# A nanobody interface with the copper chaperone CopZ

The starting design was a 124-residue nanobody (VHH), modelled with its three CDR loops and part of its framework against the helices and adjoining loops of the target, the copper chaperone CopZ from *Mycobacterium*. Nothing was measured at the bench; all structures and effects on binding were computed.

Target sequence: MTTTILTLPGISSQMCKPAIEGIVAAIEGVAAVDVDVPAKTVTIIHRDNAARLVEAIEEEGFHVADTKMTANSTEVAIELSDYAI

Starting nanobody: QVQLQESGGGLVQPGSSLRLSCAASGFTFSKRFMHWVRQAPGKGPEWVSSINGKGNYTNYATSVKGRFSISRDNPSKTLYLQMNSLRPEDSAVYYCARLRAGGGDDSDLSLFYRGQGTQVTVSS

Predicted starting complex, target first:
Amino acid sequence: MTTTILTLPGISSQMCKPAIEGIVAAIEGVAAVDVDVPAKTVTIIHRDNAARLVEAIEEEGFHVADTKMTANSTEVAIELSDYAI
Amino acid sequence: QVQLQESGGGLVQPGSSLRLSCAASGFTFSKRFMHWVRQAPGKGPEWVSSINGKGNYTNYATSVKGRFSISRDNPSKTLYLQMNSLRPEDSAVYYCARLRAGGGDDSDLSLFYRGQGTQVTVSS
Repeated sequence: MTTTILTLPGISSQMCKPAIEGIVAAIEGVAAVDVDVPAKTVTIIHRDNAARLVEAIEEEGFHVADTKMTANSTEVAIELSDYAI
Repeated sequence: QVQLQESGGGLVQPGSSLRLSCAASGFTFSKRFMHWVRQAPGKGPEWVSSINGKGNYTNYATSVKGRFSISRDNPSKTLYLQMNSLRPEDSAVYYCARLRAGGGDDSDLSLFYRGQGTQVTVSS
């Protein structure tokens, strides 16, 4: 499992959270997703290549300004919202 | 130019059902997530439901889960919201919505392309 943190400057309101979490949760290989609206970040726990995550988010209209990965992390304990798969 | 047009709203009694429709044009409908958003008078907008392009992933706000059902017909470029067991607190203008490229205004509705909306009023 890989943890990827994306920065989306376009996150501006609580309505972004369920919309973006739905987009990410629909991608195969995603185990969990959390949108932090004040921080403008999307934290994703996934097993596959992060490029598909960025592509899906940008296809839906959000620019991804930054990508941070914890490559080879296998024991990340996370507390995610109820929108996690 | 993205165009969305909602219909099917009305005045109904509590416990009634309504089916909302949305005609879409100006984009590849079958490839995009679609959303329903609602806004009651004097309140901020509220996300209601989303559906992916294929129609095989759906999600709902806690307040409507179990009562509302989102669906789509990609050949006709039409989005639907089936609303069952309607309550007075469901009264709002309902918008069919697609996310905008470059969103990020402080207005929640500016995150979306949307139509003019359709009024749903549930009154005893």

Residues are numbered sequentially along each chain, not by an antibody scheme.

In the nanobody's CDR1, Arg32 formed a salt bridge with target Glu60. Binder Phe33, His35, Trp47 and Tyr57 lined the target helix from Pro18 to Ala26. Framework Val37 and Pro45 joined CDR3 Leu111 and Phe112 around target Met15, while other CDR3 residues reached target Ser12, Ser13, Gly61 and Phe62.

Each variant was made from, and compared with, the best design so far, called the reference.

## CDR1 and CDR3 near the target's loops

G104L, in CDR3, left predicted affinity about the same. The glycine had only grazed target Gly10 and Ser12, and the leucine found no lasting partner for its larger hydrophobic side chain. The starting design remained the reference.

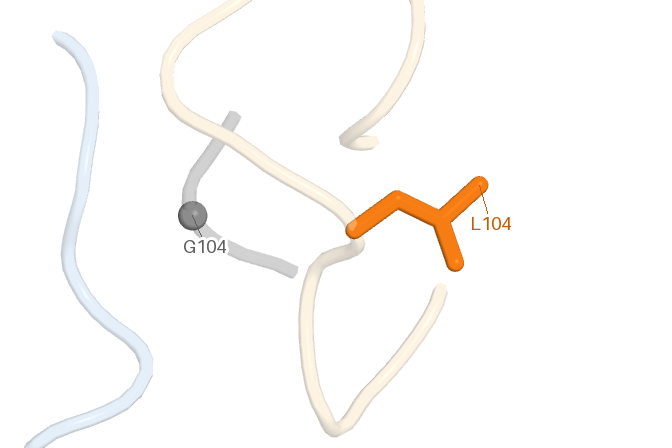
G104L, with the old binder laid onto the new pose; close-ups show the old side chain in gray, the new in orange and target residues in blue, though none is near enough here. Only one of the repeated predictions is pictured each time, with dashes for its possible hydrogen bonds; the text follows the consensus of the predictions, so the two can differ.

With R32N, in CDR1, predicted affinity decreased sharply. Arg32 had rested against target Glu60, pairing with its charge and hydrogen-bonding to its backbone. Asparagine is shorter and neutral, and the variant could not be placed reliably on the target, which suggested that the arginine was an anchor.

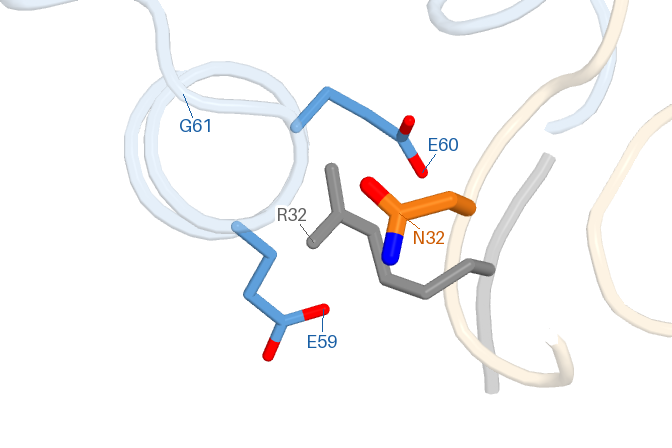
R32N beside target Glu59, Glu60 and Gly61.

D108E, in CDR3, made little difference to predicted binding. Asp108 had hydrogen-bonded to target Ser13 and touched Met15. The longer glutamate touched both but lost the hydrogen bond, so that bond appeared replaceable. The change was not kept.

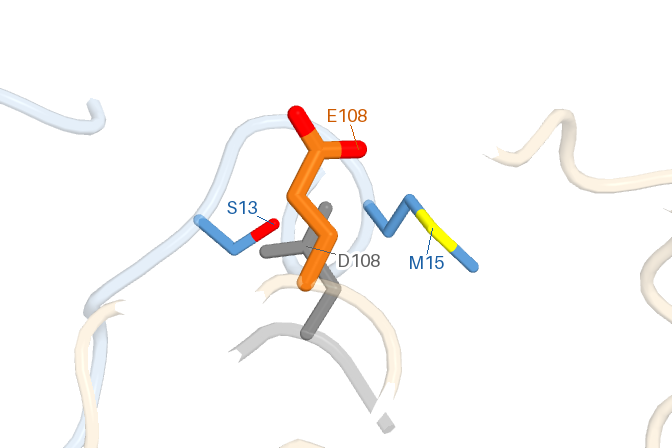
D108E with target Ser13 and Met15.

R32Y + D105P was predicted to impair binding severely, and no dependable bound structure emerged. Tyrosine could not reproduce the salt bridge to target Glu60, while proline may have distorted CDR3 where the Asp105 backbone had hydrogen-bonded to target Ser12. The effects were not separated, although R32N suggested that losing the arginine could suffice.

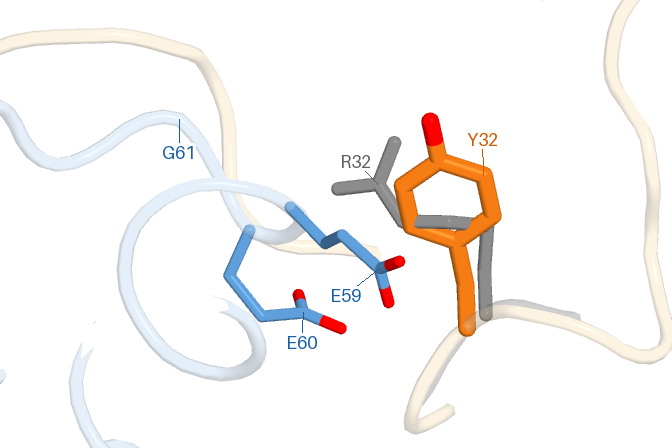
R32Y near target Glu59, Glu60 and Gly61.

## The target's helical face and its borders

Y57L + L99H caused a large decrease in predicted affinity and left the binding orientation uncertain. In CDR2, Tyr57 had covered target Gly22, Ala25 and Ala26; in CDR3, Leu99 had met target Ala19 and Phe62. Either removing the flat ring or putting polar histidine in a hydrophobic site could have been responsible.

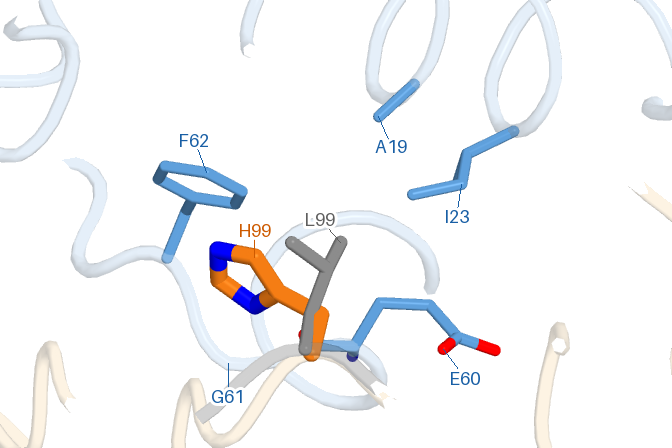
L99H laid onto the earlier design's pose, with target Ala19, Ile23, Glu60, Gly61 and Phe62.

Y57F was predicted to improve binding and became the reference. Phenylalanine lay over the same target residues as tyrosine: Gly22, Ala25 and Ala26. Such small residues leave a shallow, nonpolar patch that may suit a ring without a hydroxyl, but the contacts alone did not explain the gain.

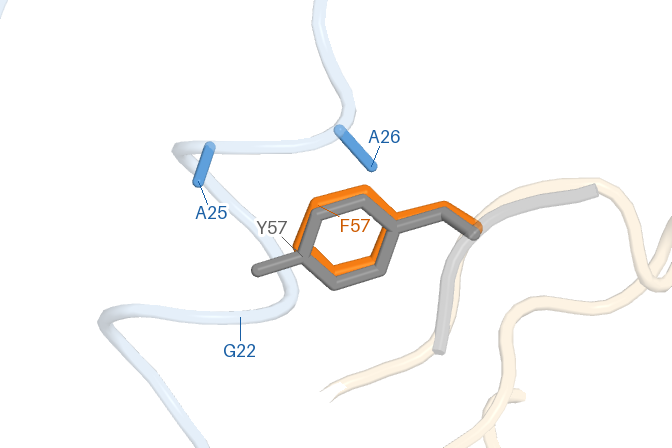
Y57F against target Gly22, Ala25 and Ala26.

F33A, in CDR1, greatly decreased predicted affinity. The phenylalanine had spanned target Gly22, Ile23, Ala26 and Glu60, whereas alanine retained only the Ile23 contact and the hydrogen bond from its own backbone to Glu60. Binder Asn52 now reached target Ala26, apparently without compensating for the missing ring.

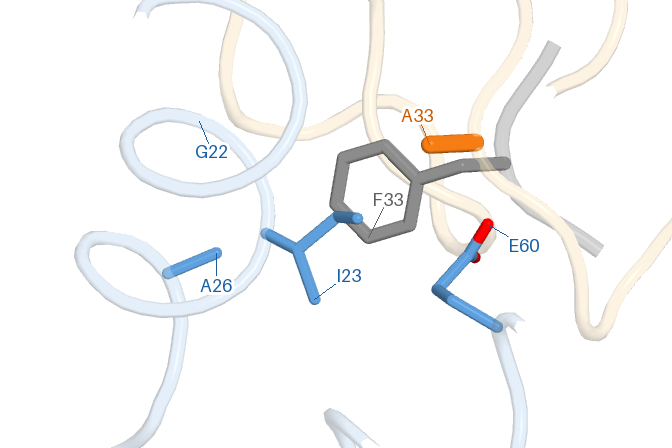
F33A among target Gly22, Ile23, Ala26 and Glu60.

Predicted affinity increased with A101G, in CDR3, which joined Y57F in the reference. Alanine had pressed against target Gly61; glycine only skimmed Glu60, Gly61 and Phe62. Since no firmer contact appeared, the benefit may have come from reduced crowding or greater backbone freedom.

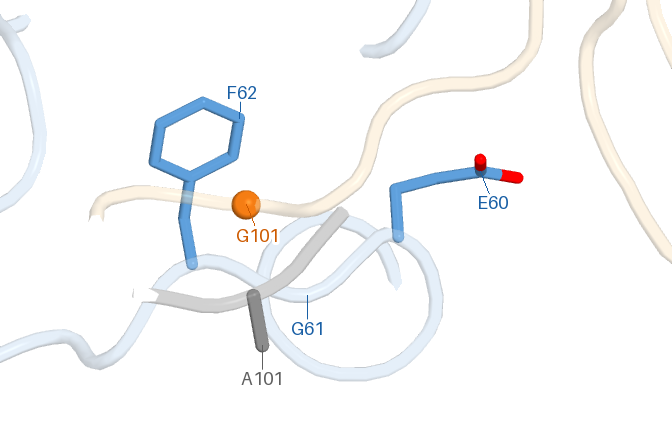
A101G alongside target Glu60, Gly61 and Phe62.

N59S + F112R was predicted to impair binding greatly, and the complex could not be modelled with confidence. CDR2 Asn59 had touched target Tyr83, and CDR3 Phe112 had leaned on target Met15. A charge in the hydrophobic cluster around that methionine was a plausible cause, but the serine could also have contributed.

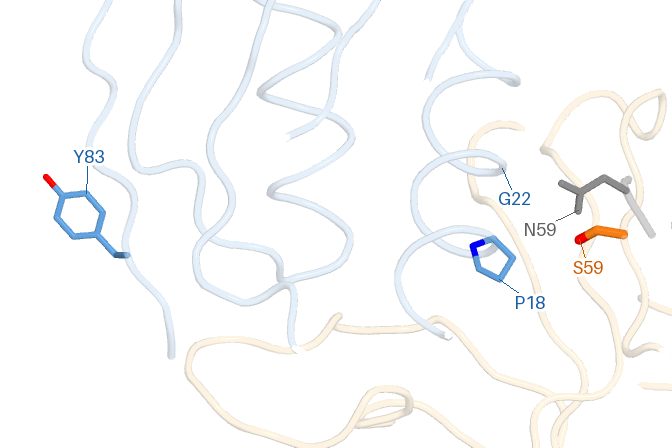
N59S with target Pro18, Gly22 and Tyr83.

R32N, now made alongside Phe57 and Gly101, again brought a steep decrease in predicted affinity. Without the arginine's salt bridge and hydrogen bond to target Glu60, the nanobody had no reliable placement. The gains elsewhere had evidently not made this anchor dispensable.

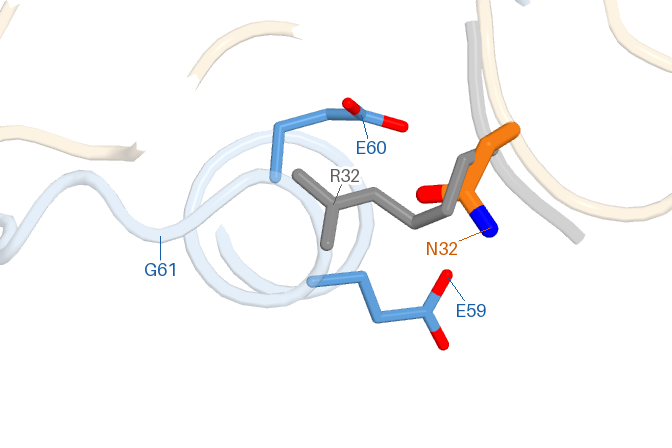
R32N shown with target Glu59, Glu60 and Gly61.

For F57M + L99E, predicted affinity decreased markedly, and the bound arrangement was uncertain. A flexible chain replaced the ring over target Gly22, Ala25 and Ala26, and a carboxylate replaced the leucine beside target Ala19 and Phe62. Burying a charge near target Glu60 would probably be costly. As with Y57L + L99H, however, neither position was tested alone with its new residue.

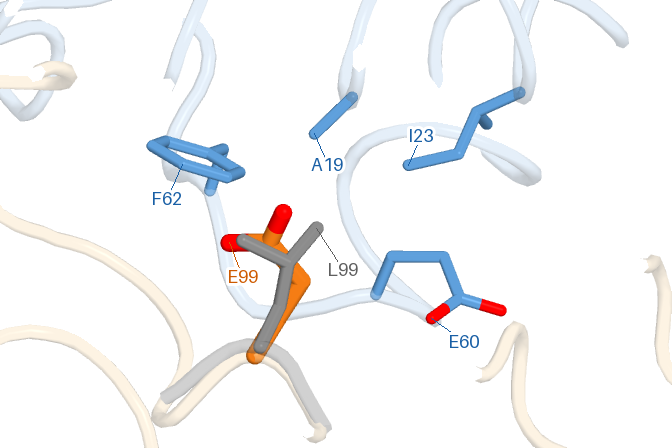
L99E laid onto the earlier design's pose, with target Ala19, Ile23, Glu60 and Phe62.

F33H left predicted binding essentially unchanged and was not carried forward. Histidine kept the contacts with target Ile23 and Glu60, including the backbone hydrogen bond, but lost Gly22 and Ala26; binder Phe57 also lost touch with Gly22. Compared with F33A, this suggested that a ring filling the space against Ile23 and Glu60 mattered more than the full reach of phenylalanine.

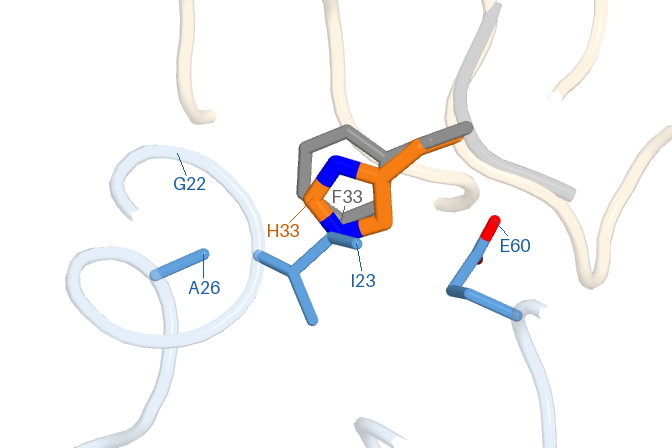
F33H among target Gly22, Ile23, Ala26 and Glu60.

## CDR3 and the rim of the interface

G104D had no appreciable effect on predicted affinity, so the reference stood. Neither glycine nor aspartate held a persistent contact with the target, consistent with a CDR3 position facing solvent.

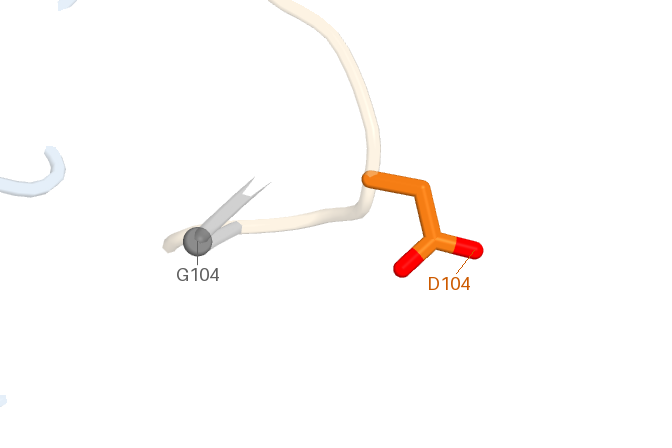
G104D, with the old binder laid onto the new pose and no target residue close enough to draw.

K54D + L111P increased predicted affinity, and both changes entered the reference. Position 54, in CDR2, had no stable target contact as either lysine or aspartate. In CDR3, proline kept the leucine's contact with target Cys16 but gave up Met15, while neighbouring binder Phe112 gained target Ala19. Proline may have settled the loop into a better fit, although a longer-range effect of the charge reversal could not be excluded.

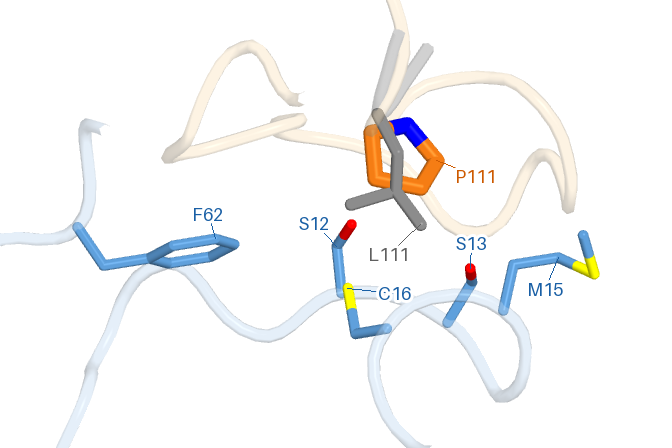
L111P with target Ser12, Ser13, Met15, Cys16 and Phe62.

Repeated on this reference, G104D was again neutral for predicted binding and was not retained. The position stayed out of regular contact with the target before and after, so the new carboxylate had no evident partner.

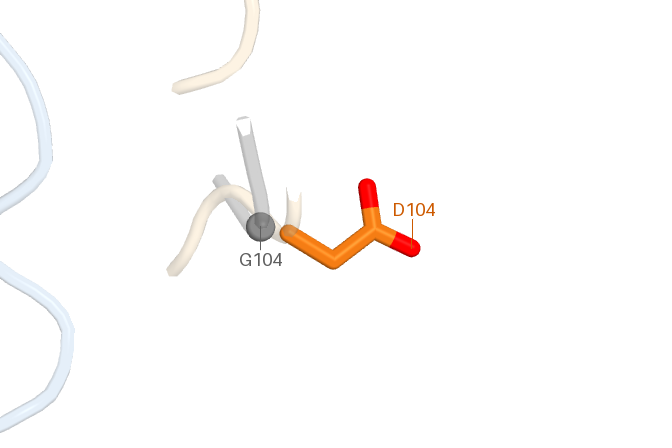
G104D, with no target residue within drawing distance.

K31R + G101W was predicted to impair binding substantially. In CDR1, lysine and arginine alike only brushed target Glu60. Tryptophan pressed on target Gly61 and Phe62, which glycine had merely skimmed, and binder Trp47 lost a contact with target Met15. The bulky ring may have shifted the nanobody, a reading consistent with A101G, though its effect was not isolated from K31R.

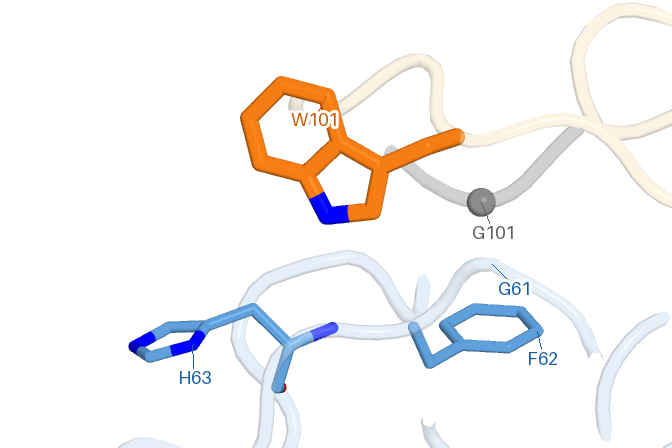
G101W beside target Gly61, Phe62 and His63.

## The whole interface

The best design carried K54D + Y57F + A101G + L111P. Its predicted binding was far better than that of the starting design, and its interface was modelled with confidence.

Final nanobody: QVQLQESGGGLVQPGSSLRLSCAASGFTFSKRFMHWVRQAPGKGPEWVSSINGDGNFTNYATSVKGRFSISRDNPSKTLYLQMNSLRPEDSAVYYCARLRGGGGDDSDLSPFYRGQGTQVTVSS

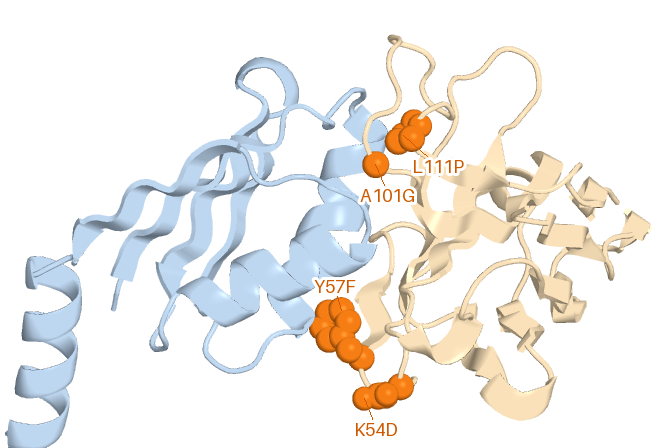
The final complex, with the target in pale blue, the binder in pale orange and side chains that differ from the start as orange spheres.

Against CopZ, the predictions favored a charged anchor beside a broad hydrophobic surface. The anchor was binder Arg32, paired with target Glu60 and hydrogen-bonded to the backbone of Glu59 and Glu60. Along the helix, they favored a ring at binder position 33, either phenylalanine or histidine, and phenylalanine at 57. The best design also kept Leu99 against target Ala19 and Phe62, and enclosed target Met15 with Val37, Pro45, Trp47 and Phe112.

In CDR3, the predictions preferred glycine at 101 and supported proline at 111, the latter only as tested with Asp54. Position 104 tolerated leucine or aspartate, and 108 tolerated glutamate, without benefit. The changes most clearly disfavored were replacing Arg32 with a neutral residue and shrinking Phe33 to alanine. Paired changes also argued, less directly, against bulk at 101, loss of the ring at 57, and polar or charged side chains at 99 and 112.